# Design review of a nanobody against an FMN-binding domain

A tyrosine on a helix, with a methionine and a lysine close by, marks this site on the FMN-binding domain-containing protein of Amedibacterium intestinale. Nothing here is measured: every structure and outcome is a computational prediction.

Target sequence, possibly a single domain of the protein: MEGSAQVTQDNGEITTAKVILKDNKIQEVSIDETVADVDKTKKQLQNSYGMKQASSIGKEWYEQVLFFEDYVKTHGIENIKTDEKGKSVNEDLKTGCTIRVDTFIEAIKQAEMDAKNKK

Starting nanobody (VHH): QVQLVESGGGLVQAGGSLRLSCAASGAISRFHITTWFRQAPGKEREFVAAVHSDLDDGTYLPSVKGRFTISRDNAKNTVYLQMSSLKPEDTAVYYCGGRGFVRSGGGILYYYWGQGTQVTVSS

Structure prediction before any mutation:
Amino acid sequence: MEGSAQVTQDNGEITTAKVILKDNKIQEVSIDETVADVDKTKKQLQNSYGMKQASSIGKEWYEQVLFFEDYVKTHGIENIKTDEKGKSVNEDLKTGCTIRVDTFIEAIKQAEMDAKNKK
Amino acid sequence: QVQLVESGGGLVQAGGSLRLSCAASGAISRFHITTWFRQAPGKEREFVAAVHSDLDDGTYLPSVKGRFTISRDNAKNTVYLQMSSLKPEDTAVYYCGGRGFVRSGGGILYYYWGQGTQVTVSS
């Protein structure tokens, strides 16, 4: 079952989550975000989004999101804990994703509800 | 092409401090990344520090970490480089570069570079 949802961040940028559920578990997940006044998303911009050089782990936004997506497929979202800035405090997740993830988690929860409500 | 304007350079004794500013023209709605580079005579341009709008902290060249701090003032569309405990080897022309978006939209990501500001640290 497929679901989708959007969460608007404080800066007006929009997080979109898409999920495929099987047996009430996340089988697939996709996260992307808009950039204000730009026709391309952060995933579409890839290295042109320009985070890599300023990242403490040397990873671009899209690379960290792909790591997060893979983490979610393996571990789910239930045990992901965040600090007051929305960044994960889980040591295994932090090896590949140090960006804000609280809006990703919220968008995924809403996408799960969307998938379940389409019955 | 819109330019970034660096200011705050000058002559300072070793151990001193300076604050460099990097201000964008009004045509840019915001930067999402700003980078400071420096170039000493006879040397290649080197990365000094960077900050991204999605990140709380910047990154730094190892030799300046703990002495330099990059920060942002979003209201003024300005990025600062606070330099402390300056050494003669910090003597260089300092440049800011950035990526930003045209205020009127269109989704075009532009690169902007300044003309540089001279920092001279005397022993």

Numbering runs sequentially along each chain and follows no antibody scheme. The tyrosine, target Tyr49, meets binder His32 from CDR1 and His52 and Asp54 from CDR2, with Asp54 also forming a salt bridge to target Lys42. Binder His52, Asp54 and Leu55 gather around target Met51, while binder Phe47, Ala50 and Thr59 line the target from Gln53 to Ser55. Binder Asp56 pairs with target Lys85 and Lys87. In CDR3, Phe101 rests against target Val35 and Val38, and Leu109 against target Ser48. All substitutions below are in the binder, and each variant is compared with the working design, the best up to that point.

Variant 1. I33L changes a CDR1 isoleucine that grazes target Gly50 and Ala54. The result is a large predicted gain, and Leu33 enters the working design. The leucine adds only a light touch on target Gln53, while binder Asp56 loses its salt bridge to target Lys85. These contacts do not explain the gain, though moving the side-chain branch away from the backbone may help CDR1 settle.

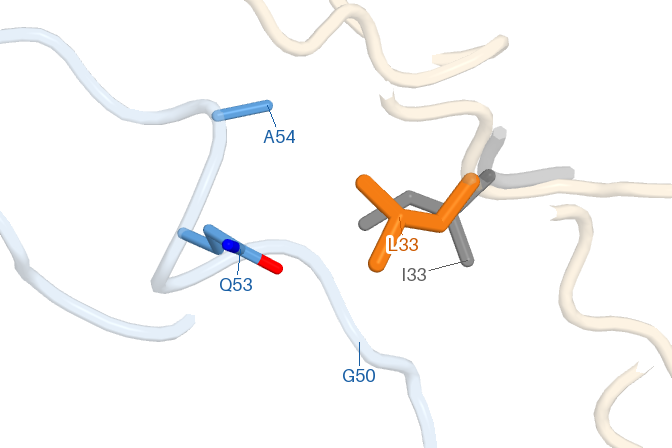
I33L beside target Gly50, Gln53 and Ala54, with the old side chain in gray, the new one in orange and target residues in blue. The close-ups each come from a single predicted structure, whose polar contacts are dashed; a bond that most other predictions lack is treated as absent in the text.

Variant 2. S29N/F101I/Y111F alters CDR1 Ser29, which brushes target Asp37, CDR3 Phe101, now against target Val38 and Leu45, and CDR3 Tyr111, which has no lasting contact. It ranks worse and is dropped. Ile101 meets target Asp37 and Val38 but not Leu45. Binder Arg30 loses a salt bridge to target Glu13, while Asp56 regains its bridge to target Lys85. Isoleucine may cover this hydrophobic patch less well than a ring, but its effect is not isolated.

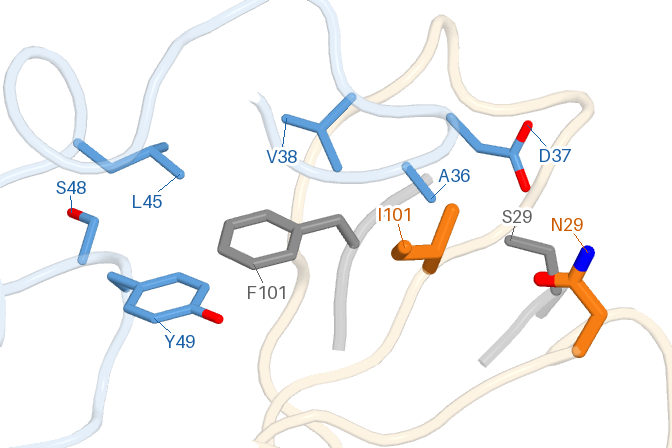
F101I and S29N with target Ala36, Asp37, Val38, Leu45, Ser48 and Tyr49.

Variant 3. A50P/H52I/G106I spans CDR2 and CDR3. Ala50 lies against target Gln53 and Ala54, His52 covers target Tyr49 through Met51 and hydrogen-bonds to the Tyr49 backbone, and Gly106 skims target Val38 and Asp39. The calculation strongly disfavors the combination. No reliable binding pose emerges, so there are no new contacts to read. Proline could distort the start of CDR2, and isoleucine lacks the flat, polar ring of histidine.

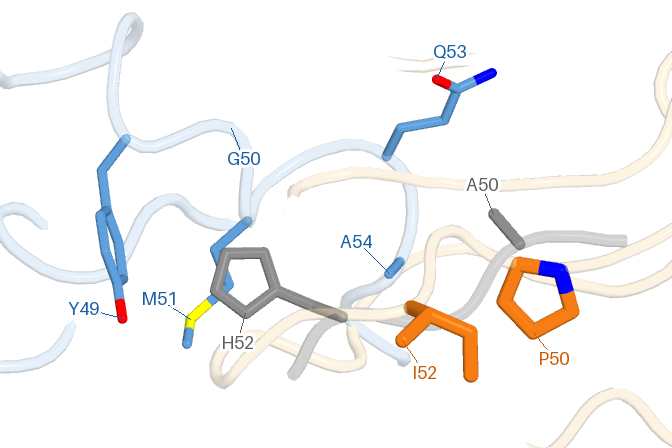
H52I and A50P, laid onto the working design's pose, with target Tyr49, Gly50, Met51, Gln53 and Ala54.

Variant 4. H32D/D54V/G106P involves all three CDRs. His32 leans on target Tyr49 and hydrogen-bonds to its backbone, while Gly106 makes only glancing contact. Asp54 pairs with target Lys42, hydrogen-bonds to Tyr49 and touches Met51, although it also sits near the like charge of target Glu33. This variant is predicted to diminish binding sharply and cannot be placed with confidence. Disrupted polar contacts around target Tyr49 are a plausible cause, as is a proline restricting CDR3.

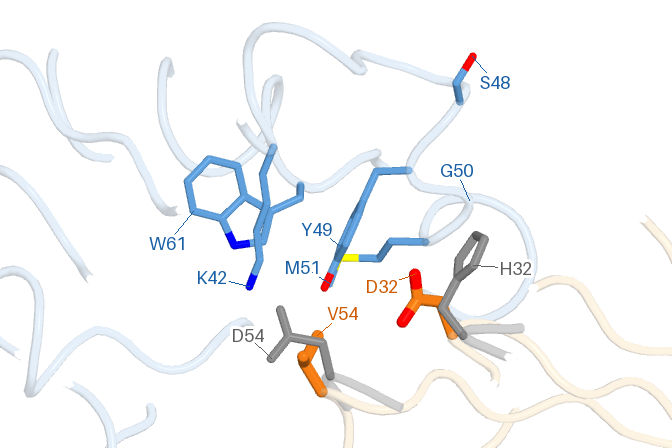
D54V and H32D with target Lys42, Ser48, Tyr49, Gly50, Met51 and Trp61.

Variant 5. L33I/R99K/I108K reverses the first substitution and changes two CDR3 residues. Leu33 lightly touches target Gly50, Gln53 and Ala54, Arg99 grazes target Asn47, Ser48 and Gly50, and Ile108 has no regular partner. A large predicted loss follows. Neither lysine engages the target, and the bridge from binder Asp56 to target Lys85 returns. Given variant 1, the reversion probably contributes, though the lysines may too.

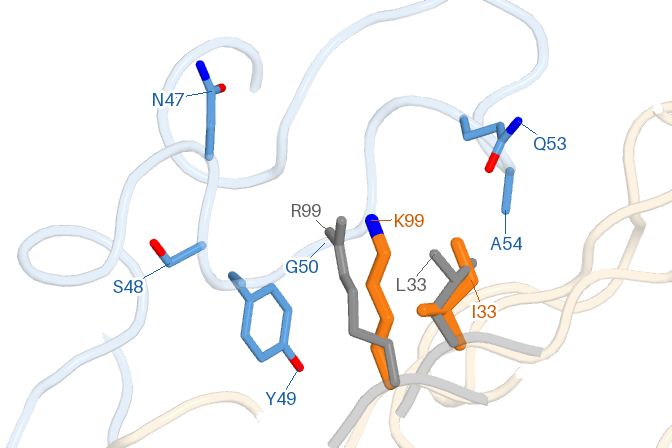
L33I and R99K with target Asn47 through Gly50, Gln53 and Ala54.

Variant 6. D54G/L55F/L109E removes the aspartate that links to target Lys42 and Tyr49, enlarges the CDR2 leucine lying on target Met51 and Ala54, and puts a charge where Leu109 skims target Ser48. It ranks far worse, with no dependable pose. Glycine cannot replace the carboxylate's bonds and phenylalanine may crowd its neighbors, but the three effects cannot be separated.

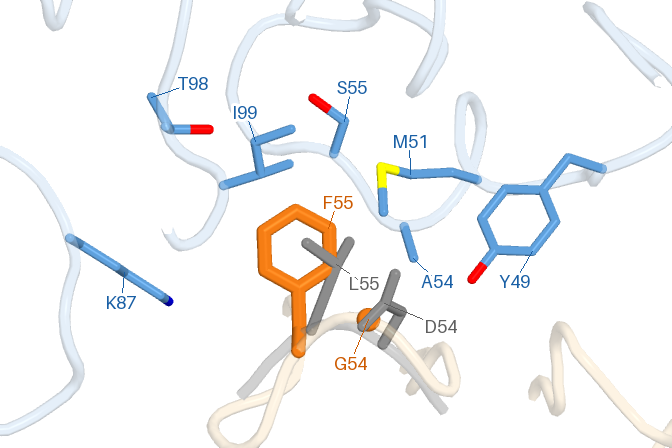
L55F and D54G with target Tyr49, Met51, Ala54, Ser55, Lys87, Thr98 and Ile99.

Variant 7. H52Y acts alone on the CDR2 histidine that covers target Tyr49, Gly50 and Met51. It is expected to reduce affinity greatly, and the modelled complex becomes uncertain. An aromatic ring is evidently not enough here. The longer tyrosine probably does not fit the space that histidine occupies.

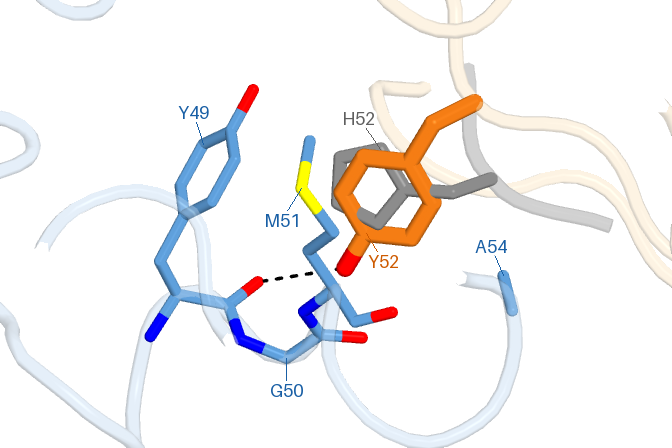
H52Y with target Tyr49, Gly50, Met51 and Ala54.

Variant 8. L109P replaces the CDR3 leucine that only just reaches target Ser48. The ranking is essentially unchanged, and the working design stays as it is. Pro109 makes no persistent contact. Binder Arg103 gains a salt bridge to target Asp37 and the Gly106 backbone a hydrogen bond to target Lys40, while His52 loses its bond to the target Tyr49 backbone. These shifts may offset each other, and the leucine appears dispensable.

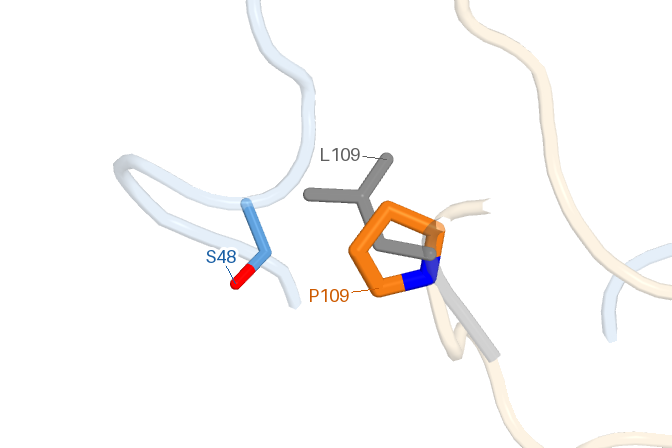
L109P with target Ser48.

Variant 9. T34V/S53R/L109P combines the same replacement near target Ser48 with changes to CDR1 Thr34 and CDR2 Ser53, neither of which steadily touches the target. It is predicted to boost binding, and all three substitutions join I33L in the working design. Arg53 forms a salt bridge with target Glu13 and a hydrogen bond to Tyr49, despite approaching the positive target Lys42. Val34 and Pro109 have no regular partners.

Elsewhere, binder Arg99 bonds to the target Tyr49 backbone as His52 lets go of it. Binder Asp56 recovers target Lys85 but nears Asp83, and binder Arg30 and Ala50 release target Glu13 and Gln53, respectively. Since proline alone is neutral, Arg53 is the likeliest contributor, although an indirect role for Val34 remains open.

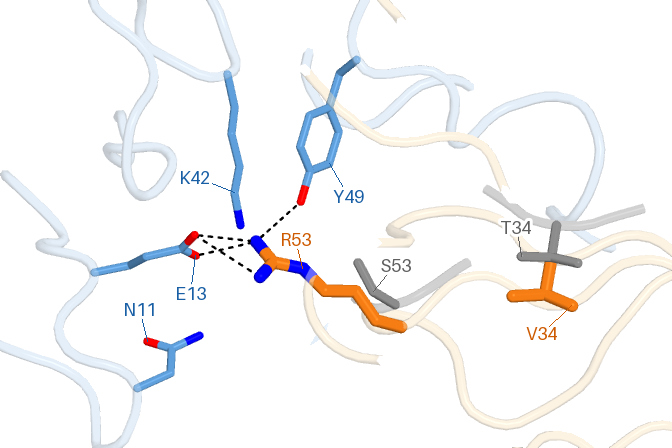
S53R and T34V with target Asn11, Glu13, Lys42 and Tyr49.

Variant 10. H32V/D54W/R99H changes residues that converge on target Tyr49. His32 rests on it, Asp54 bonds to it and to target Lys42, and Arg99 bonds to the target backbone at Ser48 and Tyr49. The variant is heavily disfavored by the calculation and yields no trustworthy pose. A bulky tryptophan in place of a small anion is a likely problem, though any of the three could be responsible.

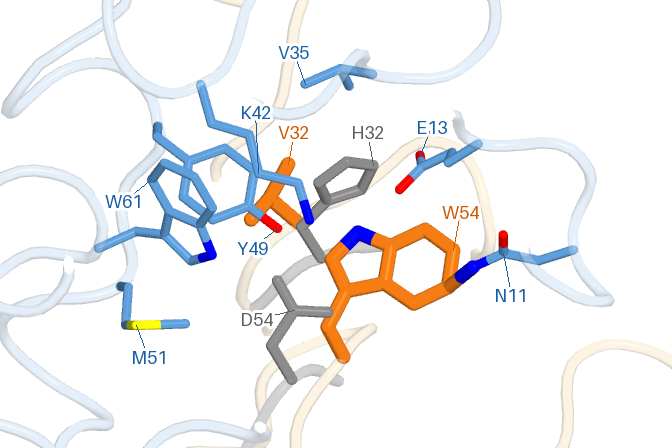
D54W and H32V with target Asn11, Glu13, Val35, Lys42, Tyr49, Met51 and Trp61.

Variant 11. R53E reverses the charge of the arginine that engages target Glu13 and Tyr49. The outcome is a predicted loss. Glu53 makes neither bond, and both it and binder Asp54 now lie near the negative target Glu13. Binder His32 also slips off target Tyr49, and Asp54 off target Met51. This suggests that pairing with target Glu13 matters more here than relieving repulsion from target Lys42.

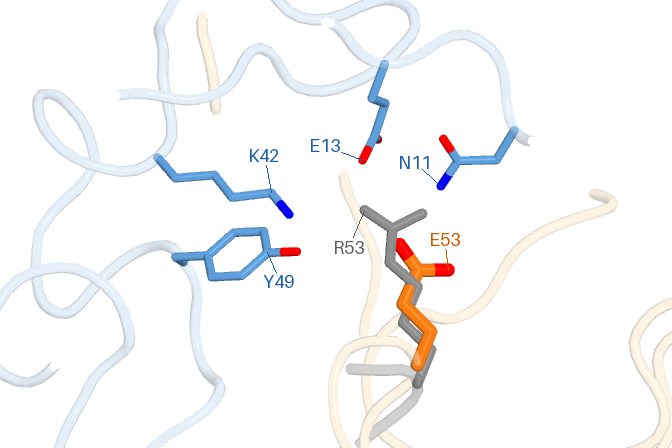
R53E with target Asn11, Glu13, Lys42 and Tyr49.

Variant 12. D54H changes only the aspartate that contacts target Lys42, Tyr49 and Met51. Predicted binding diminishes steeply. His54 still hydrogen-bonds to target Tyr49, but the salt bridge and close packing disappear. Binder Arg53 loses its own bond to that tyrosine, and Leu55 parts from target Ser55. A compact negative side chain seems to organize this part of CDR2, which also fits the variants carrying valine, glycine or tryptophan here.

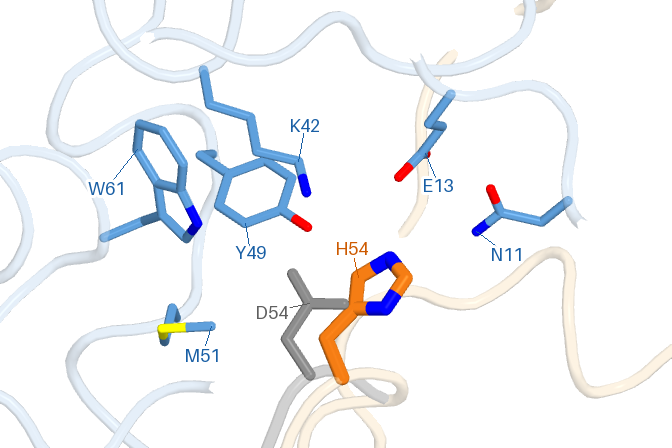
D54H with target Asn11, Glu13, Lys42, Tyr49, Met51 and Trp61.

Variant 13. L33H/G106L/G107R replaces the leucine near target Gly50, Gln53 and Ala54, along with two CDR3 glycines. Gly106 bonds through its backbone to target Lys40, and Gly107 brushes target Val38 and Leu45. The variant ranks much worse. His33 settles against target Gly50 and Arg107 bonds to the target Asp37 backbone, but the hydrogen bonds from binder positions 99, 104 and 106 are lost. Large side chains may prevent a loop shape that glycine allows, and a polar residue at 33 may add to the cost.

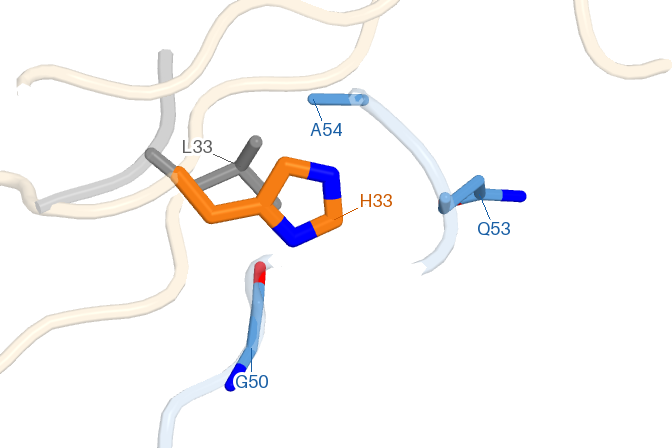
L33H with target Gly50, Gln53 and Ala54.

Variant 14. L55V shortens the CDR2 leucine spanning target Met51, Ala54 and Ser55. This is expected to reduce affinity. Val55 keeps target Met51 and Ala54 but misses Ser55. New contacts from binder Asp54 to target Trp61 and from binder Asp57 to target Ser56 apparently do not make up for the shorter reach.

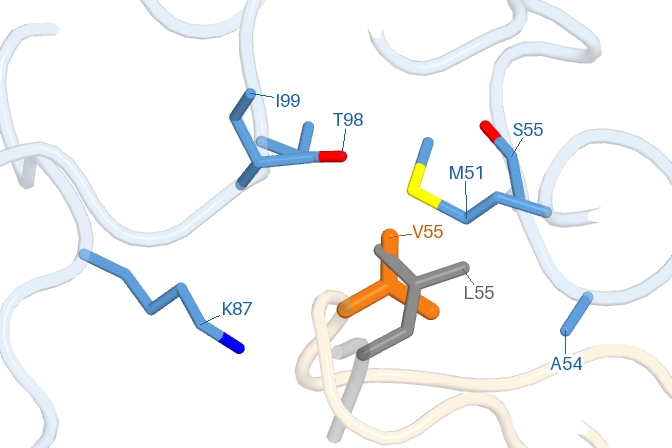
L55V with target Met51, Ala54, Ser55, Lys87, Thr98 and Ile99.

Variant 15. T35D introduces a charge at a CDR1 threonine in marginal contact with target Gln53. The calculation disfavors it. Asp35 keeps that faint contact, and binder Phe101 leaves target Val35. The contacts offer little explanation, though a carboxylate may be costly if this position is shielded from water.

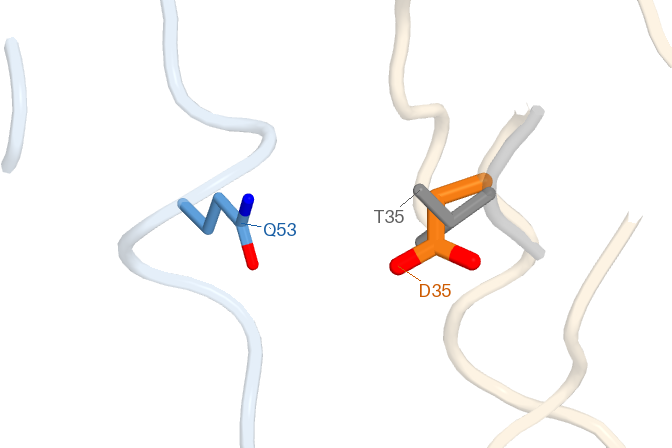
T35D with target Gln53.

Variant 16. R99Y exchanges the CDR3 arginine that hydrogen-bonds to the target backbone at Ser48 and Tyr49. Predicted binding holds about level, and Arg99 is retained. Tyr99 keeps the bond to target Ser48 and lies against Ser48 and Gly50, so packing may compensate for the missing bond. Binder Phe101 again leaves target Val35, which suggests that this contact is not decisive.

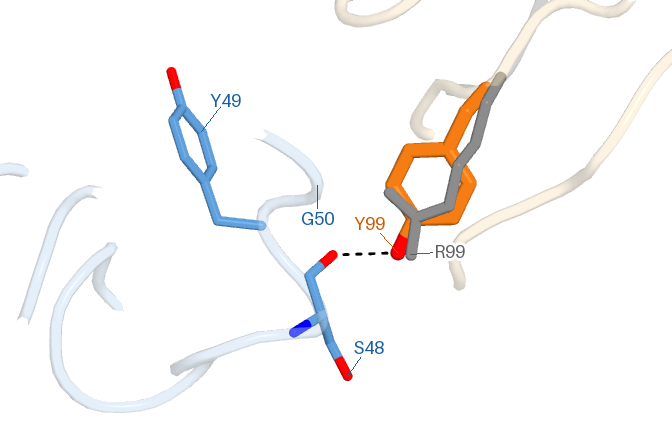
R99Y with target Ser48, Tyr49 and Gly50.

Variant 17. A50Q/R53N/G106S alters the alanine against target Ala54, the arginine bonded to target Glu13 and Tyr49, and the glycine bonded to target Lys40. It ranks worse than the working design. Gln50 gains a hydrogen bond to the target Gln53 backbone as binder Thr59 loses its own, and neither Asn53 nor Ser106 holds a contact. Losing the arginine is a plausible cause, in line with variant 11, but it is not isolated.

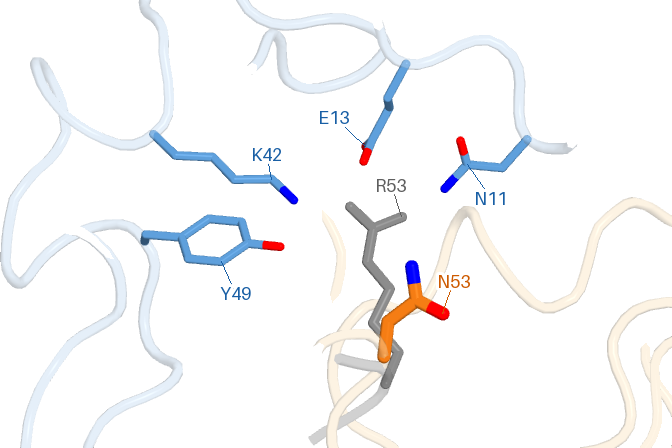
R53N with target Asn11, Glu13, Lys42 and Tyr49.

Variant 18. D57W places a large aromatic group where a CDR2 aspartate skims target Ala54 and Ser56. The predicted loss is large. Trp57 merely grazes target Ala54, while binder Phe101 loses target Val35 and Ser104 loses its backbone bond to target Asp37. Local contacts do not account for the size of the effect, so a change in loop shape or binding angle is possible.

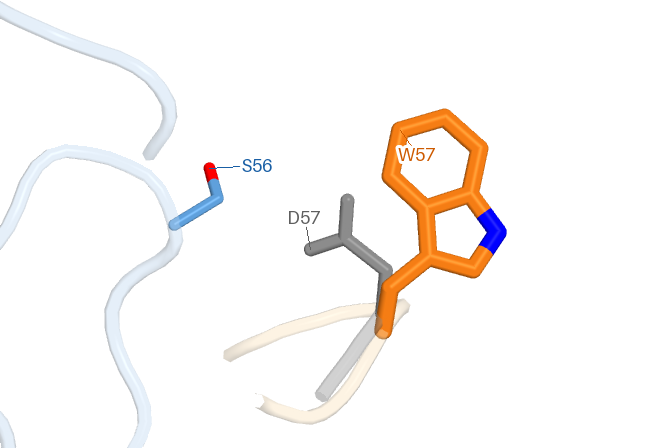
D57W with target Ser56.

The best design overall is variant 9, which carries I33L/T34V/S53R/L109P. It ranks far better than the starting nanobody, and its interface is predicted with confidence.

Final sequence: QVQLVESGGGLVQAGGSLRLSCAASGAISRFHLVTWFRQAPGKEREFVAAVHRDLDDGTYLPSVKGRFTISRDNAKNTVYLQMSSLKPEDTAVYYCGGRGFVRSGGGIPYYYWGQGTQVTVSS

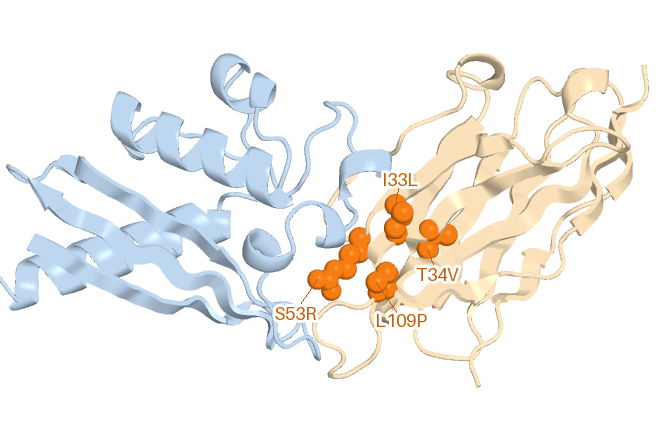
The final complex, with the target in pale blue, the binder in pale orange and the side chains of I33L/T34V/S53R/L109P as orange spheres.

The predictions favor a binder that surrounds target Tyr49 and Met51, chiefly with CDR2. That means histidine at binder position 52, a long positive side chain at 53 to reach target Glu13, aspartate at 54 to pair with target Lys42, and leucine rather than valine at 55. Binder Thr59 and Asp56 extend the modelled interface to target Gln53, Lys85 and Lys87, although neither is varied and the Lys85 bridge does not track the ranking. In CDR1, His32 flanks the target tyrosine, and leucine is strongly preferred to isoleucine at 33 for reasons the contacts leave unclear.

In CDR3, the favored design has Phe101 over target Val38 and Leu45, backbone bonds from Ser104 and Gly106 to target Asp37 and Lys40, and a further glycine at 107. The evidence for these is indirect or comes from combined substitutions. There is some freedom at binder position 99, which accepts arginine or tyrosine, and at 109, which accepts leucine or proline. The calculations argue against tyrosine at binder position 52, tryptophan at 57, a negative charge at 35 or 53, and, most consistently, giving up the carboxylate at 54.